Side-chain replacements in a nanobody against a TrkA family protein

The target is a TrkA family potassium uptake protein from a Dehalococcoidia bacterium.

Target sequence: MVLTDRPILGPKHILIVGSGELGATTAKALVDQGNTVHVLDRTPGAFDRLPSGAVEEQRIIPVVGDGTSHDDLVRAGIREVDVFMSTMRNDSDNILSAQVAKHEFNVDVVVCRVDDPDLQSMYEELGLITIGATSLLVEVAVQTATA

Starting nanobody, numbered sequentially rather than by an antibody scheme: QVQLVESGGGLVQPGGSLRLSCAASGSTLKVLLSGWYRQAPGKQRELVAHIFSSGITYYADSVKGRFTISRDNAKNTVYLQMNSLKPEDTAVYYCNEIRGYDDPDDYDGGGSEMSWGQGTQVTVSS

Predicted starting complex, target first:
């Protein structure tokens, strides 16, 4: 193996829409891996969930705005990110913002929370990368209970 | 509750044209995304075209250059102009919309509502 044949992957720039428990916890994990994370939420108080040190050091950049708004996504840096994640509670909002990220801004990796299992199945068939919080919890709980 | 009604499907010869319409009723919410999807028998549903509220469009590679999506906000209608039709375009075509839901008490980033039409058949056959 020749070391010079492997690309060196640098830190990623990530936009997360939603600073609820899922979004904030994900932002913390990604920053701990050395990434830069922008977090967009309509509610400034939602940013209280973010680790204050990472925010002070500008490793997490909170942006107040609407994750379904084209202009607010641009202000949050969607043109500059490698990864987009929608983690809001409304499935429609998550699907809309993910479609904008994928088809309007051509973001390399687009992940979309979809909690309704029927919607998740439909959008997986349409080629979106989806995360279902309920189905993931059930899968892990069953595996844990029967391990 | 938004109701979407497609029209304009039918039987057409290869090389022909059709214009699909999708009329929306029952909502005053702002349209954020309009789209056309299709499903041929025995195949998965696929995205054909989107038009975002910004006016930016997206087309599947299989239809690029032949199909044009447009929207008339005054008529609350989205269109799909389909030119140079091929037998492989035969499918049921579905209209889809996402509209902004004006709920001032929603802390999770606002509200939107997704709606689907019932579909219109397009058949391209010699």
């Amino acid at each position: 193996m020749v070391l010079t044949d492997r690309p060196i992957l640098g830190p990623k720039h990530i936009l997360i829409v939603g600073s609820g428990e899922l979004g904030a916890t994900t932002a913390k994990a990604l920053v701990d891996q050395g990434n830069t994370v922008h977090v967009l939420d309509r509610t400034p108080g939602a940013f209280d969930r973010l680790p204050s040190g990472a925010v002070e050091e500008q490793r997490i950049i909170p942006v107040v705005g609407d994750g379904t708004s084209h202009d607010d996504l641009v202000r949050a840096g969607i043109r500059e990110v490698d990864v987009f994640m929608s983690t809001m509670r409304n499935d429609s909002d998550n699907i809309l913002s993910a479609q904008v990220a994928k088809h309007e801004f051509n973001v390399d990796v687009v992940v979309c929370r979809v909690d309704d299992p029927d919607l998740q199945s439909m959008y997986e068939e349409l080629g979106l990368i989806t995360i279902g919080a309920t189905s993931l919890l059930v899968e892990v709980a069953v595996q844990t209970a029967t391990a | 509750q938004v109701q979407l009604v497609e029209s304009g499907g039918g039987l057409v010869q290869p090389g022909g044209s059709l214009r699909l319409s999708c009329a929306a009723s029952g909502s005053t919410l702002k349209v954020l995304l309009s789209g056309w999807y299709r499903q041929a028998p025995g195949k998965q549903r696929e995205l054909v075209a989107h038009i975002f509220s910004s006016g930016i469009t997206y087309y599947a590679d299989s239809v690029k250059g032949r199909f044009t999506i447009s929207r008339d906000n005054a008529k609350n209608t989205v269109y799909l102009q389909m030119n140079s039709l091929k037998p492989e375009d035969t499918a049921v075509y579905y209209c889809n919309e996402i509209r902004g839901y004006d709920d001032p008490d929603d802390y999770d980033g606002g509200g939107s509502e997704m709606s689907w039409g019932q579909g219109t058949q397009v058949t391209v056959s010699s």

All structures and binding effects here are computed, not measured, and may be mistaken.

The first mutant is Asp108Ser, in the binder's CDR3, where the aspartate has no lasting contact with the target. Computed binding is essentially unchanged. Serine makes no steady contact either, so removing this negative charge seems to matter little, and the starting design remains the current lead.

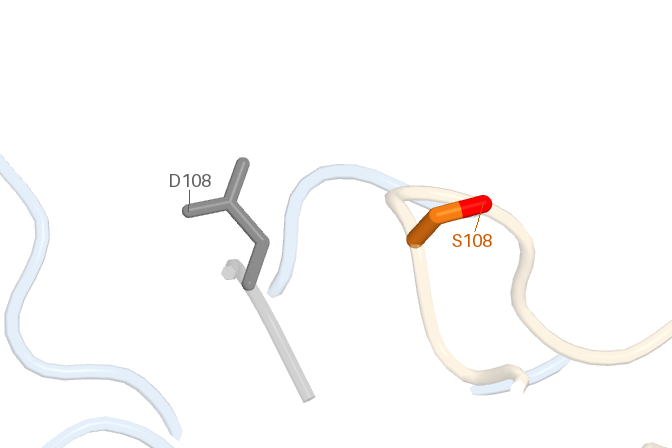
Asp108Ser, with no target residue near enough to draw; close-ups show the old side chain in gray, the new one in orange and target residues in blue. Dashes in these pictures mark polar contacts in a single prediction; the text goes by what most predictions agree on, which may be fewer bonds.

Ile98Leu + Gly110Thr changes CDR3 in two places. Ile98 packs against target Leu96, while Gly110 only grazes the target's Arg42, Asn90 and Asp93. The result is a large predicted loss, and the pair is dropped. The mutant cannot be placed reliably on the target. Leucine branches differently from isoleucine, and threonine restricts a backbone that glycine leaves flexible, so either could be responsible.

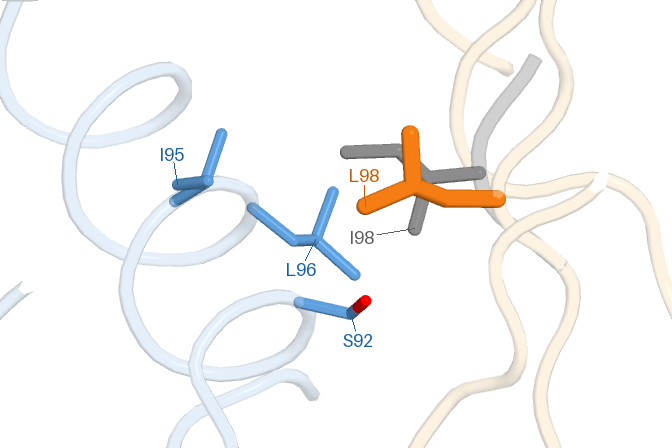
Ile98Leu beside target Ser92, Ile95 and Leu96.

His50Tyr alters a CDR2 residue that rests against target Gln99. This mutant is a poorer predicted binder and is set aside. Its position on the target is uncertain, so no new contacts can be described. The longer tyrosine may not fit the space that histidine occupies.

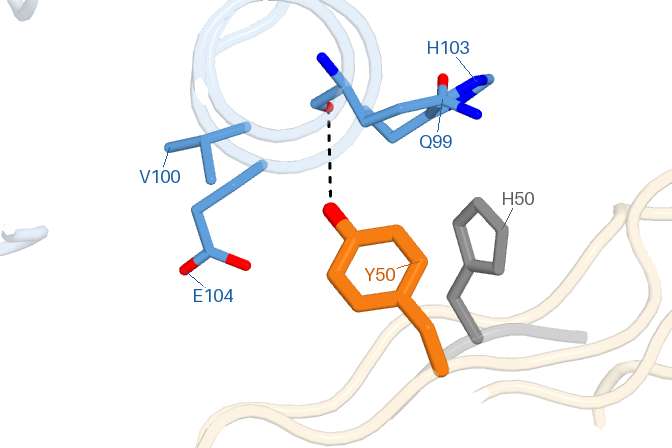
His50Tyr with target Gln99, Val100, His103 and Glu104.

Asp103Ser + Ser112Thr combines two CDR3 replacements. Asp103 has no steady partner, whereas Ser112 hydrogen-bonds to target Asp93 through both side chain and backbone. The mutant outperforms the starting design in silico and becomes the current lead.

Thr112 keeps the bonds to Asp93, adds bonds to target Asn90 and Ser92, and packs against Thr68 and Asp93. Elsewhere, binder Gln44 meets target Glu125 and binder Leu47 meets target His103. Threonine retains the hydroxyl and adds a methyl group, which plausibly fills space without sacrificing hydrogen bonds. Ser103 makes no steady contact, but the two replacements are not tested separately, so neither can take sole credit.

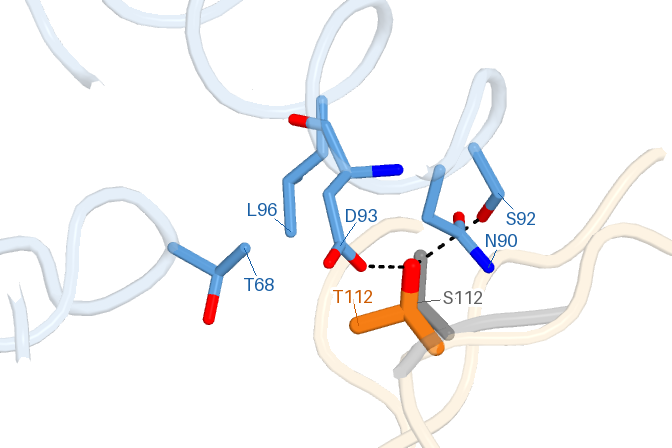
Ser112Thr among target Thr68, Asn90, Ser92, Asp93 and Leu96.

Asp108Arg returns to the binder's CDR3 aspartate that lacks a target partner. Computed binding goes up, and this mutant takes over as the current lead. Arg108 has no steady partner either, so contacts do not explain the gain. A positive charge might suit a site bearing target Asp93, Glu104 and Glu125, or it might alter the loop's shape. The earlier serine result suggests that merely removing the acid is not enough.

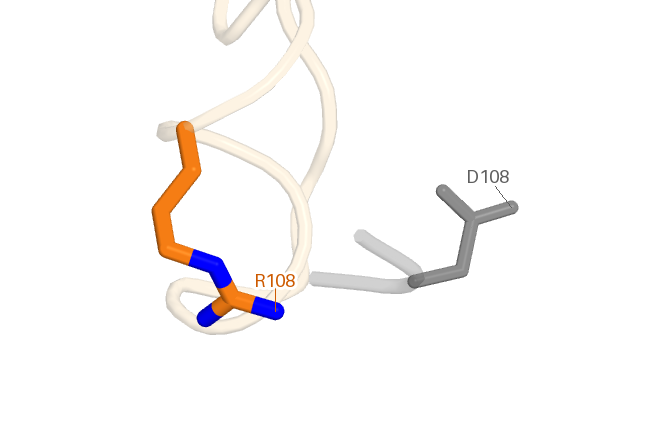
Asp108Arg, with no target residue within drawing range.

Pro104Glu replaces another CDR3 residue that stays clear of the target. The mutant is predicted to bind more weakly, so proline is kept. Glutamate forms no lasting contact, leaving the cause open. Proline may help hold the loop in shape, or the added negative charge may be unfavorable.

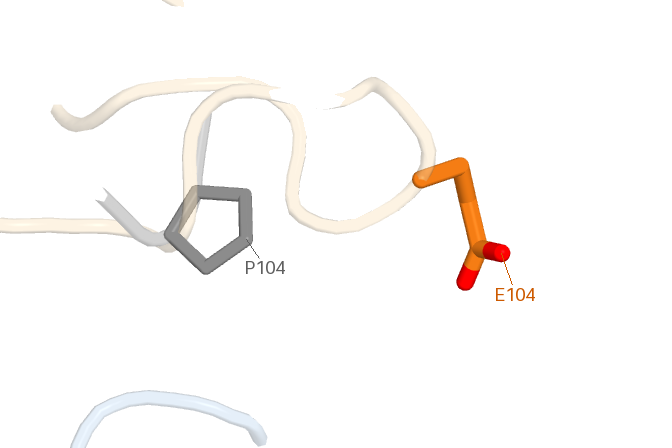
Pro104Glu, with no target residue close enough to show.

In Leu33Arg + Phe52Leu, both replacements fall within the interface. Leu33 in CDR1 lies against target Leu96 and Gln99, and Phe52 in CDR2 covers target Gln99, Val100, His103 and Glu104. Computed binding falls steeply, and the current lead stands. No dependable binding arrangement emerges. Arginine brings a charge to a partly hydrophobic patch, while leucine gives up a broad aromatic face; either or both could account for the loss.

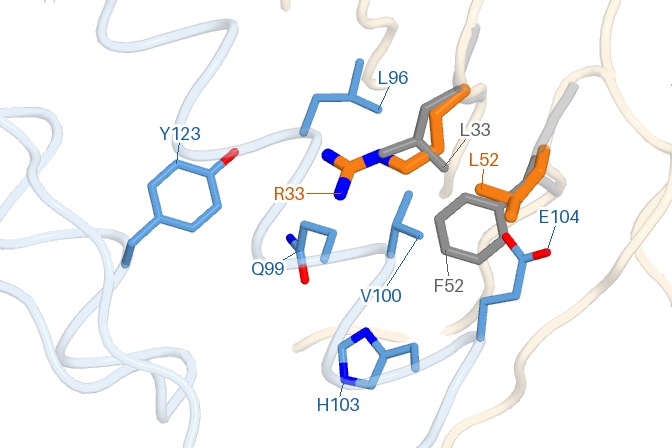
Leu33Arg + Phe52Leu overlaid on the current lead's pose, near target Leu96, Gln99, Val100, His103 and Glu104.

Met114Pro changes a CDR3 side chain that packs against target Ile95 and Tyr123. The mutant is a far poorer predicted binder and is discarded. The prediction does not settle on a trustworthy complex. Proline lacks methionine's reach, constrains the backbone and has no amide hydrogen to donate, so it may disturb both the hydrophobic contact and the loop carrying nearby Thr112.

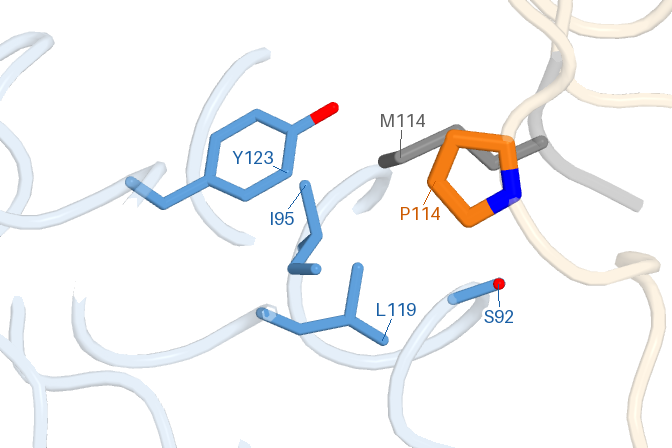
Met114Pro near target Ser92, Ile95, Leu119 and Tyr123.

Next comes Phe52Asn + Glu113Ser. Binder Phe52 lies across the target helix from Gln99 to Glu104, and Glu113 in CDR3 just brushes target Ser92. This mutant underperforms in silico and is not retained. The nanobody docks differently, with Asn52 hydrogen-bonded to target Glu125 and Ser113 lacking a steady contact. Losing the ring may release the original arrangement, although the second replacement could contribute. A new hydrogen bond does not by itself signal a better design.

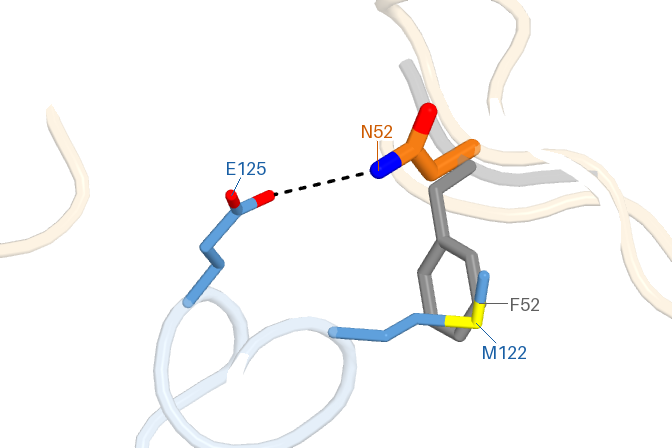
Phe52Asn in the new pose, with target Met122 and Glu125.

Tyr58Leu replaces a CDR2 ring that leans on target His103. The outcome is a predicted loss, so tyrosine stays. Leu58 still packs against His103, and the contacts alone give no explanation. Perhaps a branched, wholly nonpolar side chain is a poor match for this polar neighbor.

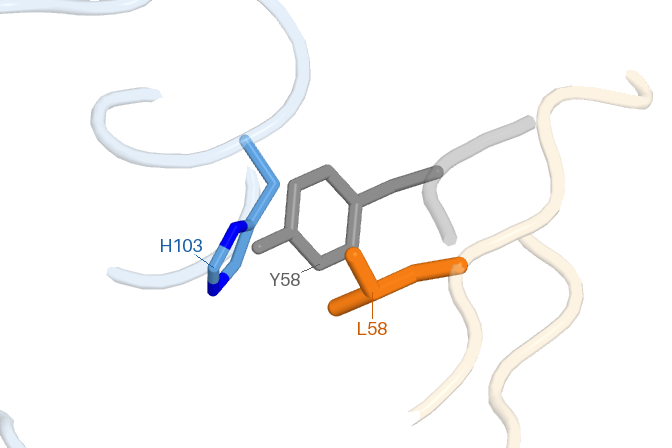
Tyr58Leu next to target His103.

Ile56Asn changes the CDR2 residue that packs against target Glu104. The mutant is predicted to bind more tightly and becomes the current lead. Asn56 preserves the packing and adds a hydrogen bond to Glu104, while binder Ser54 now touches target His70. The likely reason is a better chemical match: isoleucine offers a carboxylate only hydrocarbon, whereas asparagine, at a similar size, offers a hydrogen-bond donor.

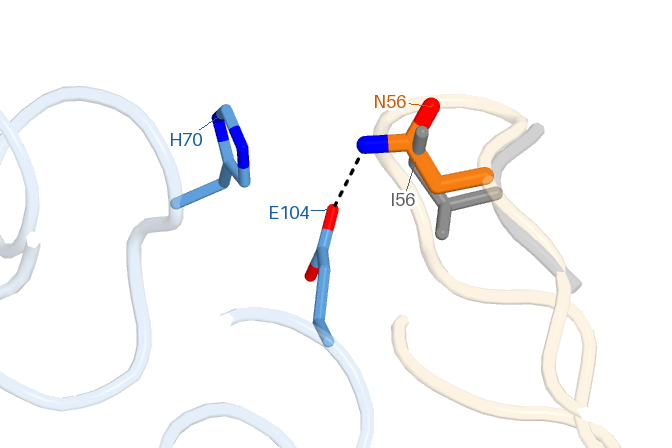
Ile56Asn with target His70 and Glu104.

Ile98His revisits the CDR3 residue lying against target Leu96. Computed binding stays about level, and isoleucine is retained. His98 packs against target Ser92, Ile95 and Leu96 and hydrogen-bonds to Ser92. Binder His50 also gains target His103 and binder Met114 gains target Leu119, while binder Phe52 loses target Gln99. The cost of burying a polar ring may offset the added contacts. Position 98 apparently does not require isoleucine.

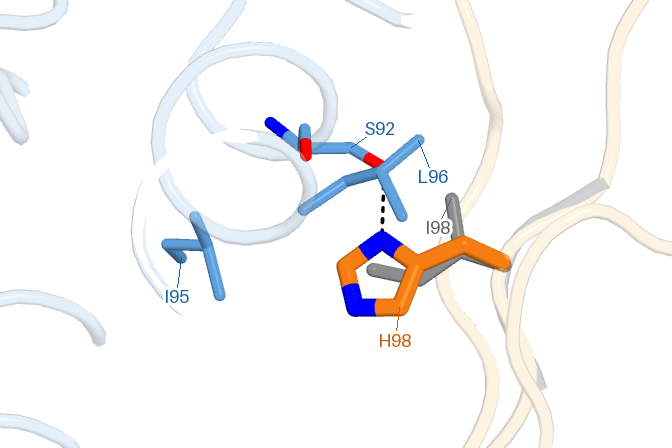
Ile98His beside target Ser92, Ile95 and Leu96.

Phe52Tyr + Tyr107Glu pairs a replacement of the CDR2 ring on target Gln99, Val100, His103 and Glu104 with one at a CDR3 position that has no steady contact. The mutant performs much like the current lead in silico and is not adopted. Tyr52 hydrogen-bonds to the backbone of Gln99 and keeps the packing except on His103. Binder Leu33 loses target Gln99, and Glu107 finds no lasting partner. Of the mutants at position 52, only this one keeps a ring and avoids a predicted loss. That suggests an aromatic preference, though each carries a second replacement.

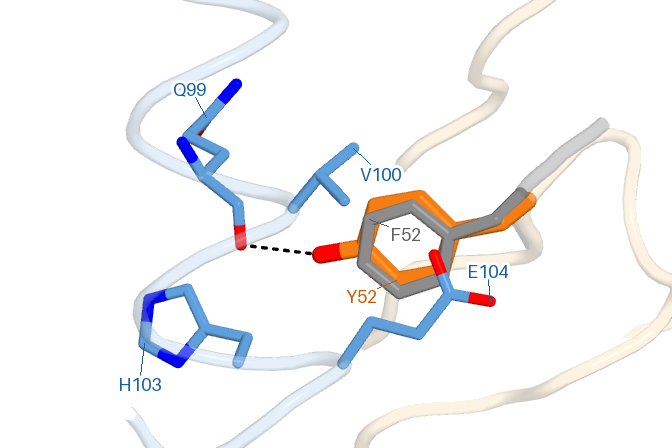
Phe52Tyr with target Gln99, Val100, His103 and Glu104.

Tyr58Ser puts a small polar residue in place of the binder ring that touches target His103. There is no clear predicted change, and the current lead is kept. Ser58 still touches His103, which binder His50 now also reaches, while binder Phe52 loses target Gln99. The ring therefore looks dispensable, and the earlier predicted loss with leucine cannot simply be blamed on its removal. Tyrosine and serine share a hydroxyl, so polarity may matter more than size here.

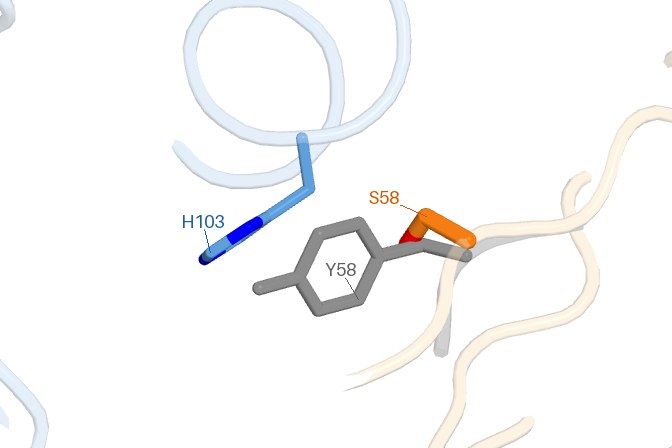
Tyr58Ser next to target His103.

Thr112His alters the CDR3 residue that, in the current lead, packs against target Thr68 and Asp93 and hydrogen-bonds to Ser92 and Asp93. Computed binding goes down sharply, so threonine stays. His112 keeps the packing and a backbone bond to Asp93 and gains a bond to Thr68, but the other bonds to Asp93 and those to Ser92 disappear. A bulky imidazole probably cannot reproduce the close geometry available to the hydroxyl of serine or threonine.

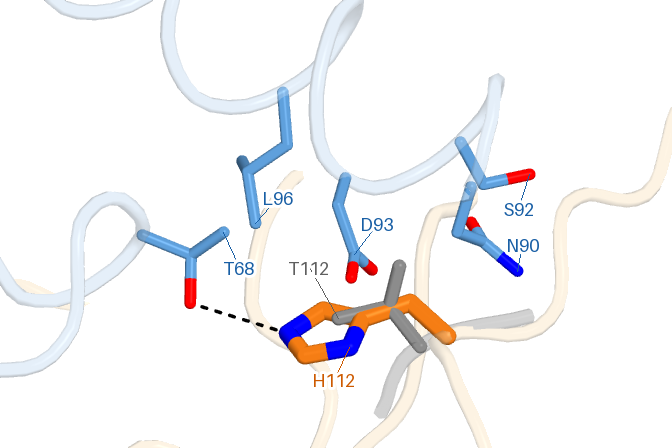
Thr112His among target Thr68, Asn90, Ser92, Asp93 and Leu96.

Met114Trp enlarges the binder side chain resting on target Ile95 and Tyr123. This brings a large predicted loss, and methionine is kept. Trp114 holds both contacts and extends to target Ser92 and Leu119, while binder His50 gains a hydrogen bond to target Gln99. The contacts do not account for the result. Taken with the proline mutant, it suggests that this spot needs a flexible chain, and that a rigid indole touches more of the target while fitting less well.

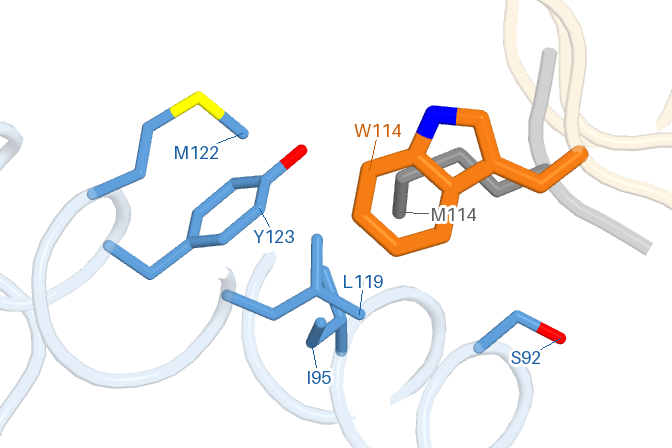
Met114Trp with target Ser92, Ile95, Leu119, Met122 and Tyr123.

The best design overall carries Ile56Asn + Asp103Ser + Asp108Arg + Ser112Thr. It is a far better predicted binder than the starting nanobody, and its interface is modelled with confidence.

Final sequence: QVQLVESGGGLVQPGGSLRLSCAASGSTLKVLLSGWYRQAPGKQRELVAHIFSSGNTYYADSVKGRFTISRDNAKNTVYLQMNSLKPEDTAVYYCNEIRGYDSPDDYRGGGTEMSWGQGTQVTVSS

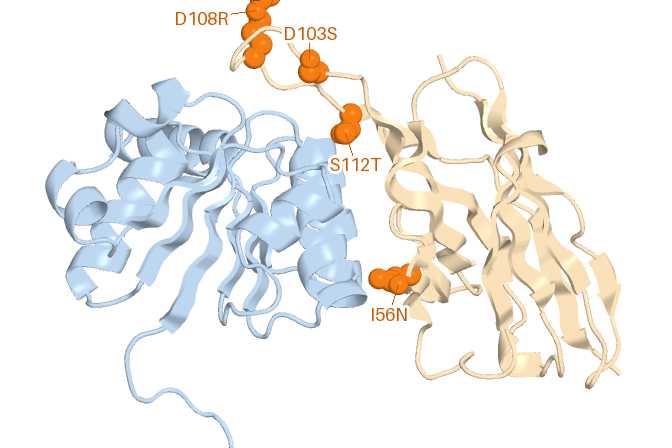
The final complex, with the target in pale blue, the binder in pale orange and the side chains that differ from the start as orange spheres.

The predictions favor a binder that covers the target's helical face with well-fitted hydrophobic side chains and meets its acidic residues with compact hydrogen-bond donors. Target Ser92 and Asp93 call for a small hydroxyl residue at binder position 112, threonine in the best design. Target Glu104 favors asparagine at 56, supported by binder Ser54. Target Ile95 and Tyr123 suit a flexible methionine at 114, and the surface around target Gln99 and Val100 appears to prefer an aromatic ring at 52.

Binder Leu32, Leu33 and Ile98 cover target Leu96, with histidine tolerated at 98. Binder His50 rests on target Gln99, and tyrosine or serine serves at 58 beside target His103. The framework contributes too, though untested by replacement: Tyr37 bonds to target Gln99 and packs on Leu126, Trp116 lies on Met122, and Gln44 and Leu47 meet Glu125 and His103. Away from direct contact, the predictions favor arginine at binder position 108 and proline over glutamate at 104.

They argue against tyrosine at 50, leucine at 58, histidine at 112, and proline or tryptophan at 114. Arginine at 33, loss of the ring at 52, leucine at 98, threonine at 110 and serine at 113 are suspect, but appear only in paired replacements. On this target, matching shape and polarity is expected to help more than simply adding contacts.